# Substitutions in a nanobody against a DUF771 protein

The target was a DUF771 domain-containing protein from Limosilactobacillus fermentum, possibly just one domain of it.

Target sequence: MMNKHKKHGGNEVLIELSESDYRRIAAELQPYLGQQPGVGWLRLADARPGLFANKSPTWIRTFIFDEFPEINIESGSEEAWVMNAHGKGKATQVYVPRARKWLDDHFDEIDWDAKL

Starting nanobody (VHH): EVQLVESGGGLVQAGGSLRLSCAASGFTSDNPTYYWYRQAPGKEREWVAAIYRNGSEVYADSVKGRFTISRDNSKNTVYLQMNSLKPEDTAVYYCNVRERRPGQPLQSYWGQGTQVTVSS

Predicted complex (target, then binder):
């Protein structure tokens, strides 16, 4: 896949990158590295329609992320599917295959009518 | 009125075992979800384990393989079997019970906690 300024994603062909450029590129790839290629983490904003019935990010954090600590990656649970649940300078992301299964299995345990 | 009473805490040597109980009463649901949390001095409360309505269990990585959550629905009681205890397991342990009925807000109830102290 060609970027608008590069021939291939991550290819070092004819353009010399500075160390700061390389670090920036690596940081942008970090959420996807170490995961199965082509199997997706989504940012929370992109996950809202398909997983969370378009609830606001604040709603999702309050009534899902805060209520089910086992889903956060830092818990160490194999059922975890949320990274950076509160953002705090890093993008909140969800691992879609696990999130979809978990949300289907626990639909009755979420108060979808809760109000902020 | 919903009430939760934890028991079974105490002082134990490293490598030992304890079994915590949380007796729940006053629920209208016959199949709630149970959680165990703990809080060490000067630290935030942290999740330890949960047992879902369908009976599946989930554990924090720090306790997986050493702790086992279980339930006895006839007694409305959840248990935490803690084996191979370490000094870092020292904390007040809290049970948390959640129930939801269709058309009503989710309810969440906490016990007062039971102290577990693991000496080295």
């Amino acid at each position: 896949m060609m970027n608008k300024h590069k021939k291939h994603g991550g290819n070092e062909v004819l353009i010399e990158l500075s160390e700061s450029d390389y670090r920036r590129i690596a940081a942008e790839l970090q959420p996807y590295l170490g995961q199965q290629p082509g199997v997706g983490w989504l940012r929370l904003a992109d996950a809202r329609p398909g997983l969370f019935a378009n609830k606001s990010p604040t709603w999702i954090r309050t009534f899902i992320f805060d209520e089910f600590p086992e889903i956060n990656i830092e818990s160490g649970s194999e059922e975890a599917w949320v990274m950076n649940a509160h953002g705090k300078g890093k993008a909140t992301q969800v691992y879609v295959p696990r999130a979809r299964k978990w949300l289907d299995d626990h639909f009755d345990e979420i108060d979808w009518d809760a109000k902020l | 009125e919903v009430q939760l009473v934890e028991s079974g805490g105490g002082l134990v040597q490293a490598g030992g075992s304890l079994r915590l109980s949380c007796a729940a009463s006053g629920f209208t649901s016959d199949n709630p979800t149970y959680y165990w949390y703990r809080q060490a001095p000067g630290k935030e409360r942290e999740w330890v384990a949960a047992i879902y309505r369908n009976g599946s269990e989930v554990y924090a990585d720090s306790v997986k393989g050493r702790f086992t959550i279980s339930r006895d629905n006839s007694k409305n009681t959840v248990y935490l079997q803690m084996n191979s205890l370490k000094p870092e397991d020292t904390a007040v342990y809290y049970c948390n019970v959640r129930e939801r009925r269709p058309g009503q807000p989710l309810q969440s109830y906490w016990g007062q906690g039971t102290q577990v102290t693991v000496s080295s």

The site was strongly acidic. It included the target's helical residues Glu67, Pro69, Glu70, Trp102, His106, Asp108 and Glu109, and loop residues Ser77, Glu78, Glu79 and Asp111. Numbering is sequential along each chain and follows no antibody scheme.

Every structure and binding outcome here is a prediction, with no experimental measurement behind it. Each candidate was built from the best design so far and compared with it.

## Y52S/R53E

In the binder's CDR2, Tyr52 hydrogen-bonded to the target's Glu70 and touched His106, while Arg53 lay against the target's Glu109. Taking on Y52S/R53E brought a large predicted loss of binding. No reliable pose emerged. Losing the ring and adding negative charge near an acidic surface could each have contributed.

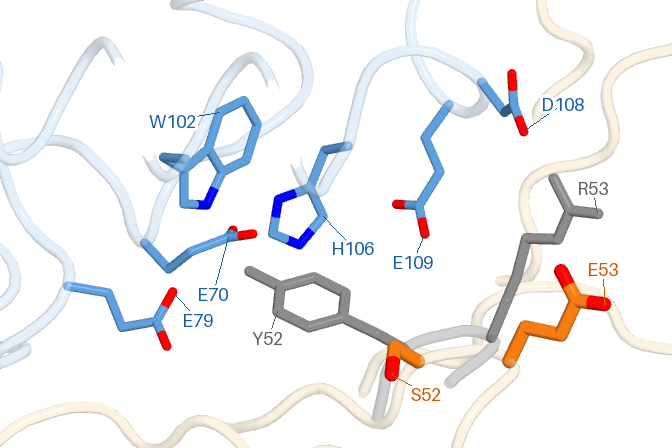
Y52S/R53E laid onto the earlier pose near target Glu70, His106 and Glu109, with old side chains gray, new ones orange and target residues blue. Each close-up shows one of several predicted models, with close polar atoms joined by dashes; the discussion ignores those that don't recur across predictions.

## R98T

Arg98, in the binder's CDR3, hydrogen-bonded to the backbone of the target's Glu67. Under R98T, predicted binding was far worse, and the binder's placement became uncertain. Threonine, short and uncharged, probably could neither reach that backbone nor complement the nearby acid.

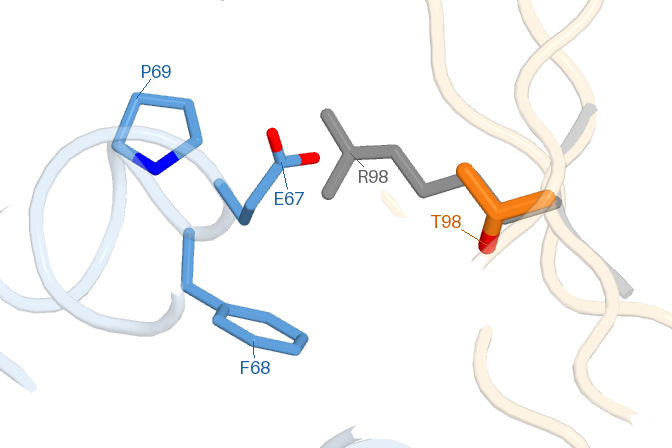
R98T laid onto the earlier pose near target Glu67, Phe68 and Pro69.

## Y35F

The binder's CDR1 residue Tyr35 rested against the target's Pro69 and Glu70 and hydrogen-bonded to the latter. Against the starting design, Y35F came out far worse in predicted binding, with no dependable pose. Phenylalanine lacks only the hydroxyl, which suggests that the bond to Glu70 was important.

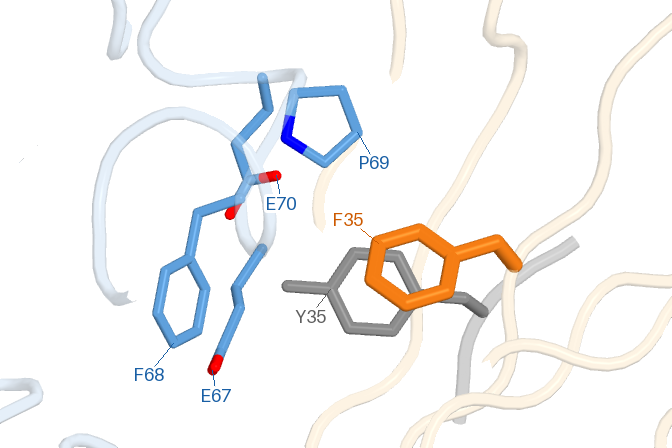
Y35F beside target Pro69 and Glu70.

## Y35S

The binder was next altered by Y35S, at the same contact with the target's Pro69 and Glu70. Its predicted grip loosened, and no pose could be trusted. Serine kept a hydroxyl, but presumably held it too far from Glu70 and left Pro69 uncovered.

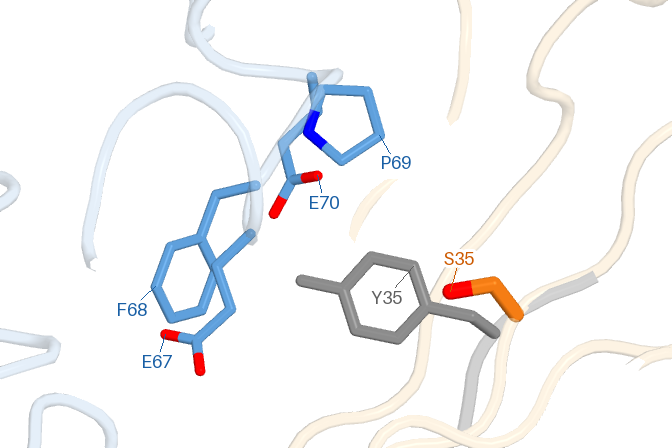
Y35S beside target Pro69 and Glu70.

## Y52R

Y52R placed arginine where the binder's tyrosine had met the target's Glu70 and His106. Introducing it gave looser predicted binding and an unresolved pose. Positive charge might seem suited to a glutamate, but a flexible arginine apparently could not replace the rigid ring and its hydroxyl.

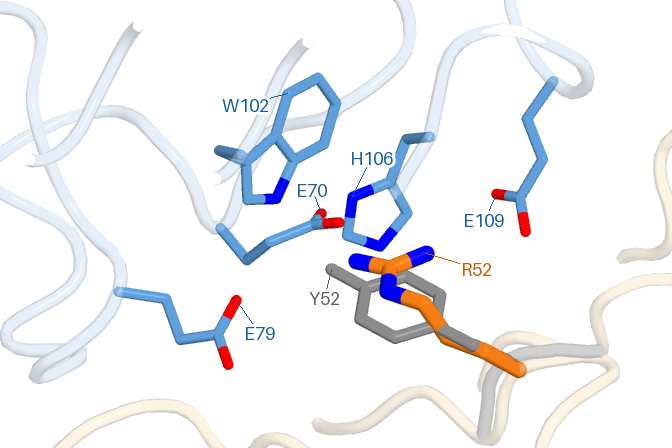
Y52R laid onto the earlier pose near target Glu70, Trp102 and His106.

## Y35P/R53I

This candidate replaced the binder's Tyr35, on the target's Pro69 and Glu70, and Arg53, on the target's Glu109. Y35P/R53I was predicted to be highly unfavorable for binding, and yielded no credible pose. Proline may have distorted the strand, and isoleucine offered an acid no charged partner, but their effects could not be separated.

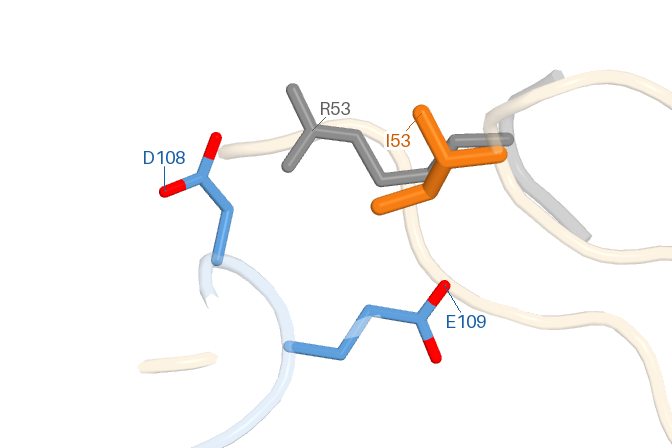
R53I beside target Asp108 and Glu109.

## Y35N

Y35N put a small amide in place of the binder ring that met the target's Pro69 and Glu70. The result was a predicted loss of binding, with the pose left in doubt. Like serine, asparagine can donate a hydrogen bond but probably lacked the reach. The contacts did not explain why both fared less badly than phenylalanine.

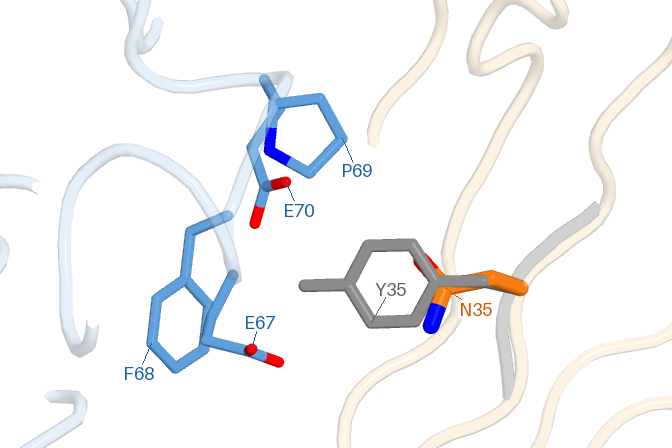
Y35N laid onto the earlier pose near target Pro69 and Glu70.

## R98I

R98I exchanged the binder arginine that bonded to the target's Glu67 backbone for a branched hydrocarbon. Under this substitution, computed binding was much worse, and no convincing pose was found. Together with threonine, it suggested a need for length, positive charge or both.

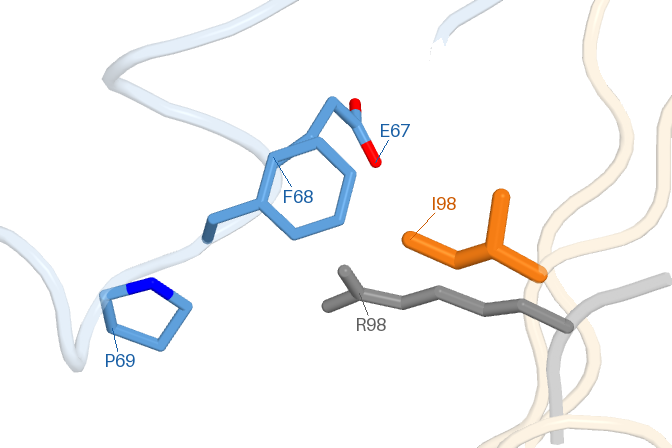
R98I laid onto the earlier pose near target Glu67, Phe68 and Pro69.

## Y52F/P105D

The binder's Tyr52 bonded to the target's Glu70, while Pro105 in CDR3 only grazed the target's Asp111. Compared with the starting design, Y52F/P105D was predicted to bind far worse, without a settled pose. Either the missing hydroxyl or a new acid near Asp111 could have been responsible.

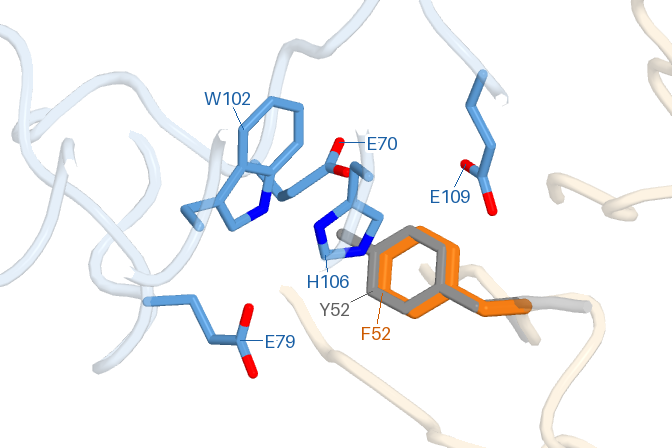
Y52F laid onto the earlier pose near target Glu70, Trp102 and His106.

## V58I

Val58, in the binder's CDR2, sat against the target's Glu70 and Glu79. V58I lengthened it by one carbon, and the predicted grip tightened. Isoleucine touched the same glutamates, perhaps filling the space more fully while keeping valine's branching near the backbone. Elsewhere, the binder's Lys64 gained a salt bridge to the target's Glu79, and Arg98 lost its bond to the Glu67 backbone. V58I was carried forward as the best design so far.

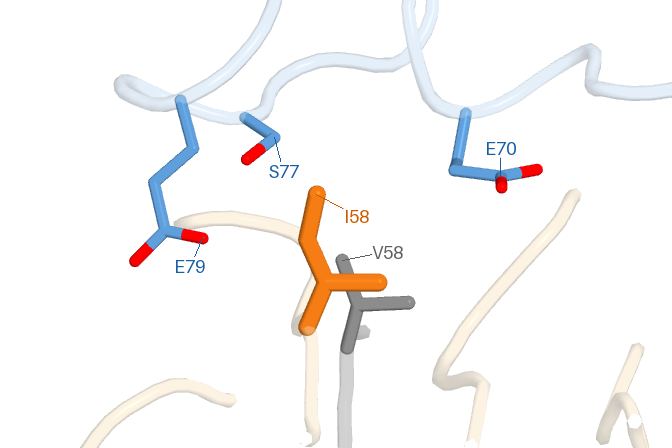
V58I beside target Glu70, Ser77 and Glu79.

## Y35F/Y59F

The binder's Tyr35 still bonded to the target's Glu70, and Tyr59 in CDR2 bonded through its backbone to the target's Ser77. Introducing Y35F/Y59F gave much looser predicted binding and no reliable pose. Y35F had been very costly alone, so this said little about position 59.

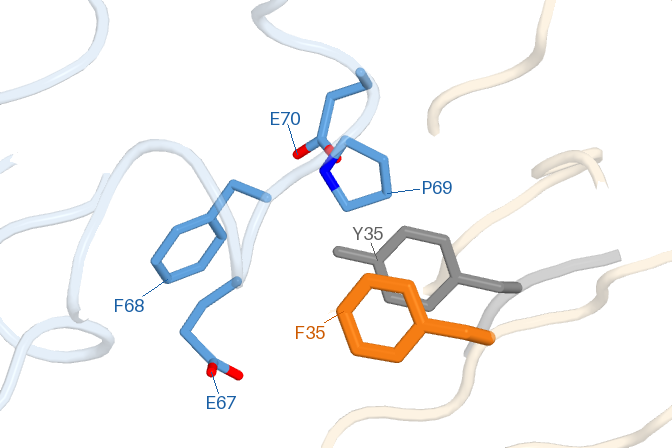
Y35F beside target Pro69 and Glu70.

## I58L/L106K

The binder's Ile58 touched the target's Glu70 and Glu79, and Leu106 in CDR3 leaned on the target's Glu67. I58L/L106K was strongly unfavorable for predicted binding, leaving the placement uncertain. Leucine's different branching may have fitted poorly, or lysine may have given up useful nonpolar contact despite its complementary charge.

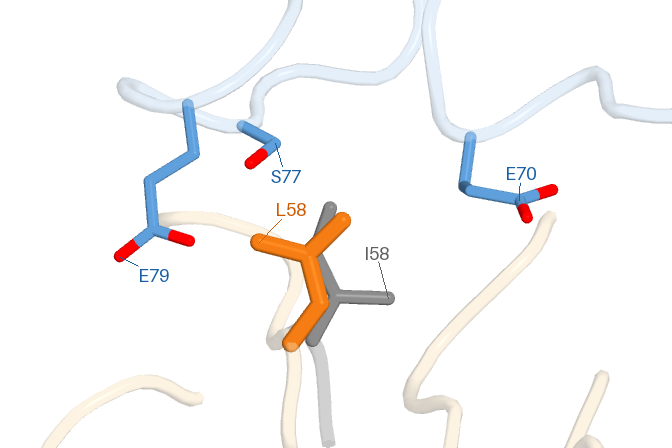
I58L beside target Glu70, Ser77 and Glu79.

## Y52N/R100K

In the best design so far, Tyr52 touched the target's Glu70, Trp102 and His106, hydrogen-bonding to the first two. The binder's CDR3 residue Arg100 touched the target's Phe63 and formed a salt bridge with Glu67. Taking on Y52N/R100K caused a large predicted loss of binding, with no trustworthy pose. Lysine preserved the charge, making the lost ring a plausible cause, though neither substitution was tested alone.

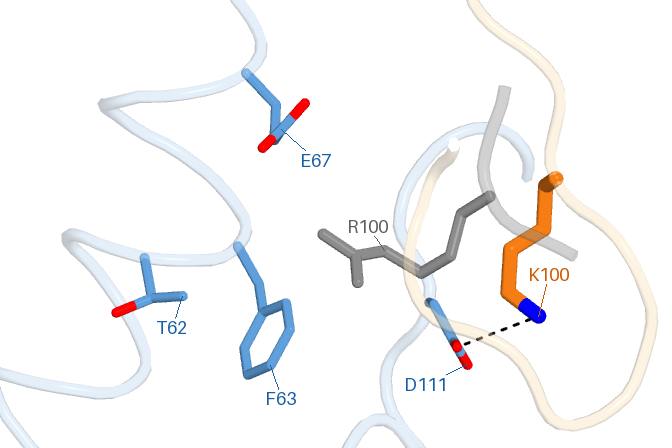
R100K beside target Phe63, Glu67 and Asp111.

## T33S/R98K

Thr33, in the binder's CDR1, only brushed the target's Glu109, and Arg98 now rested on the target's Pro69. Under T33S/R98K, predicted binding was far better.

The pose shifted. Ser33 remained marginal, while Lys98 touched the target's Glu67 and Phe68 and engaged Glu67 through both a salt bridge and a bond to its backbone. The binder's Tyr37 and Trp47 gained contact with the target's Pro69. Its Arg53 gained a salt bridge to Asp108 but lost a backbone bond to Glu109, and its Asp61 lost contacts with Ser77 and Glu78.

Lysine retains the reach and charge that threonine and isoleucine lacked, and its compact tip may have suited Glu67 better than arginine's. The gain nevertheless belonged to the pair, and both substitutions were carried forward.

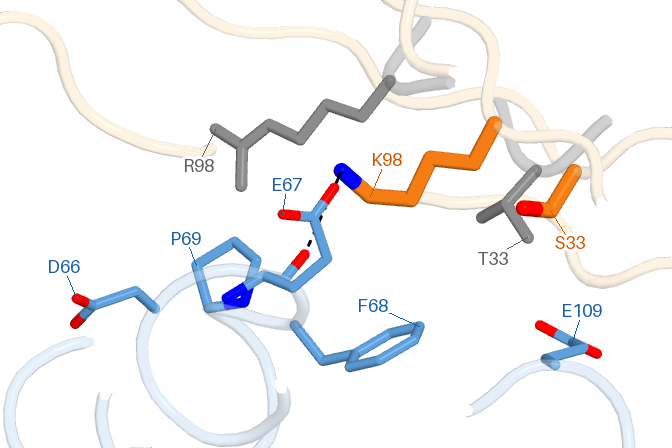
T33S/R98K with target Glu67, Phe68, Pro69 and Glu109.

## I58N/L106N

I58N/L106N made two hydrophobic binder residues polar: Ile58, on the target's Glu70 and Glu79, and Leu106, on the target's Glu67. Predicted binding was far worse than for the best design so far.

Asn58 hydrogen-bonded to the target's Ser77 and Glu79, and Asn106 to Glu67. However, the pose moved, breaking bonds from the binder's Tyr52, Arg53 and Arg100 to the target's Trp102, Asp108 and Ile110, respectively. The binder's Asp61 also approached the like-charged target Glu78. The new hydrogen bonds apparently did not repay the disrupted fit.

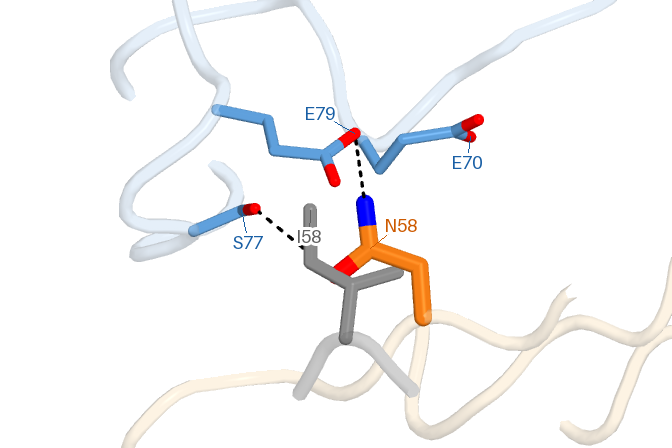
I58N beside target Glu70, Ser77 and Glu79.

## S29F

Ser29, in the binder's CDR1, had no lasting contact with the target. The binder was altered by S29F, and its predicted grip tightened. Phe29 made no lasting contact either, so the interface did not explain the gain, although an effect on loop shape was possible. S29F was carried forward.

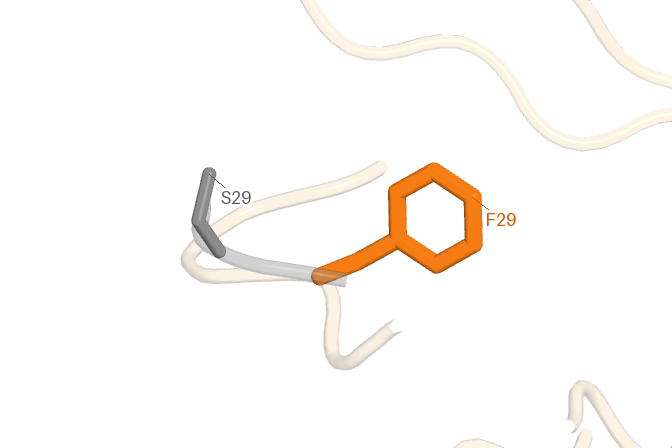
S29F, with no target residue close enough to be drawn.

## R53Y

The binder's Arg53 now formed salt bridges with the target's Asp108 and Glu109. Introducing R53Y gave much looser predicted binding. Tyrosine still touched Glu109 and hydrogen-bonded to the target's Asp105 backbone, but a neutral ring probably could not compensate for the lost charge pairing.

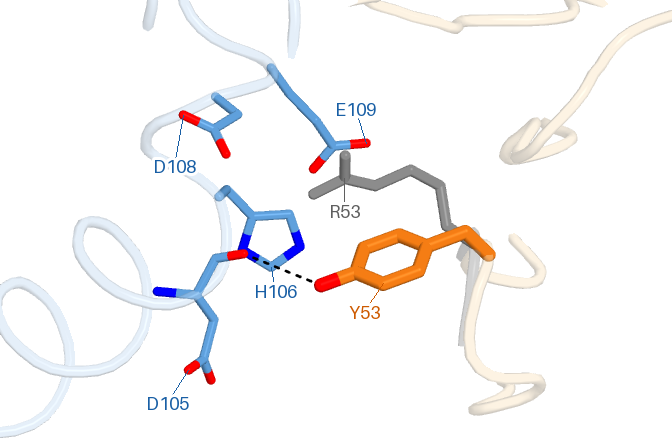
R53Y beside target Asp105, Asp108 and Glu109.

## The resulting design

The best design overall carried S29F/T33S/V58I/R98K. It was predicted to bind far better than the starting nanobody, with a confidently modelled interface.

Final sequence: EVQLVESGGGLVQAGGSLRLSCAASGFTFDNPSYYWYRQAPGKEREWVAAIYRNGSEIYADSVKGRFTISRDNSKNTVYLQMNSLKPEDTAVYYCNVKERRPGQPLQSYWGQGTQVTVSS

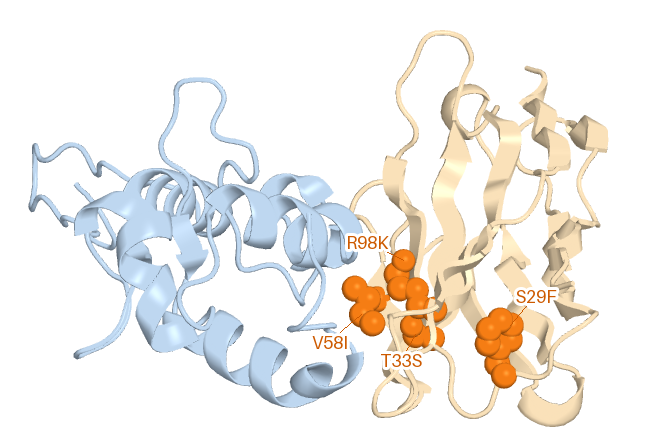
The final complex, with the target pale blue, the binder pale orange and side chains that differ from the start as orange spheres.

## What this target wants from a binder

The predictions favored an aromatic center around the target's Pro69 and Glu70. The binder's Tyr35 and Tyr52 both hydrogen-bonded to Glu70, with framework Tyr37 and Trp47 covering Pro69. Position 35 appeared to need both ring and hydroxyl, and no candidate replacing Tyr52 matched its parent. Beside them, isoleucine was favored over valine at position 58.

Around that center, the models favored long, positive side chains facing the target's acids: Lys98 at Glu67, Arg53 at Asp108 and Glu109, and Arg100, which finally paired with Asp111. The binder's Leu106 and Ser108 also met Glu67. Phe29 helped without touching the target, while Ser33 was never assessed alone.

The predictions argued against replacing either central tyrosine, putting short neutral residues at position 98, or removing the charge at position 53. They also cautioned against exchanging the hydrophobic pair at 58 and 106 for polar residues, even when new hydrogen bonds formed.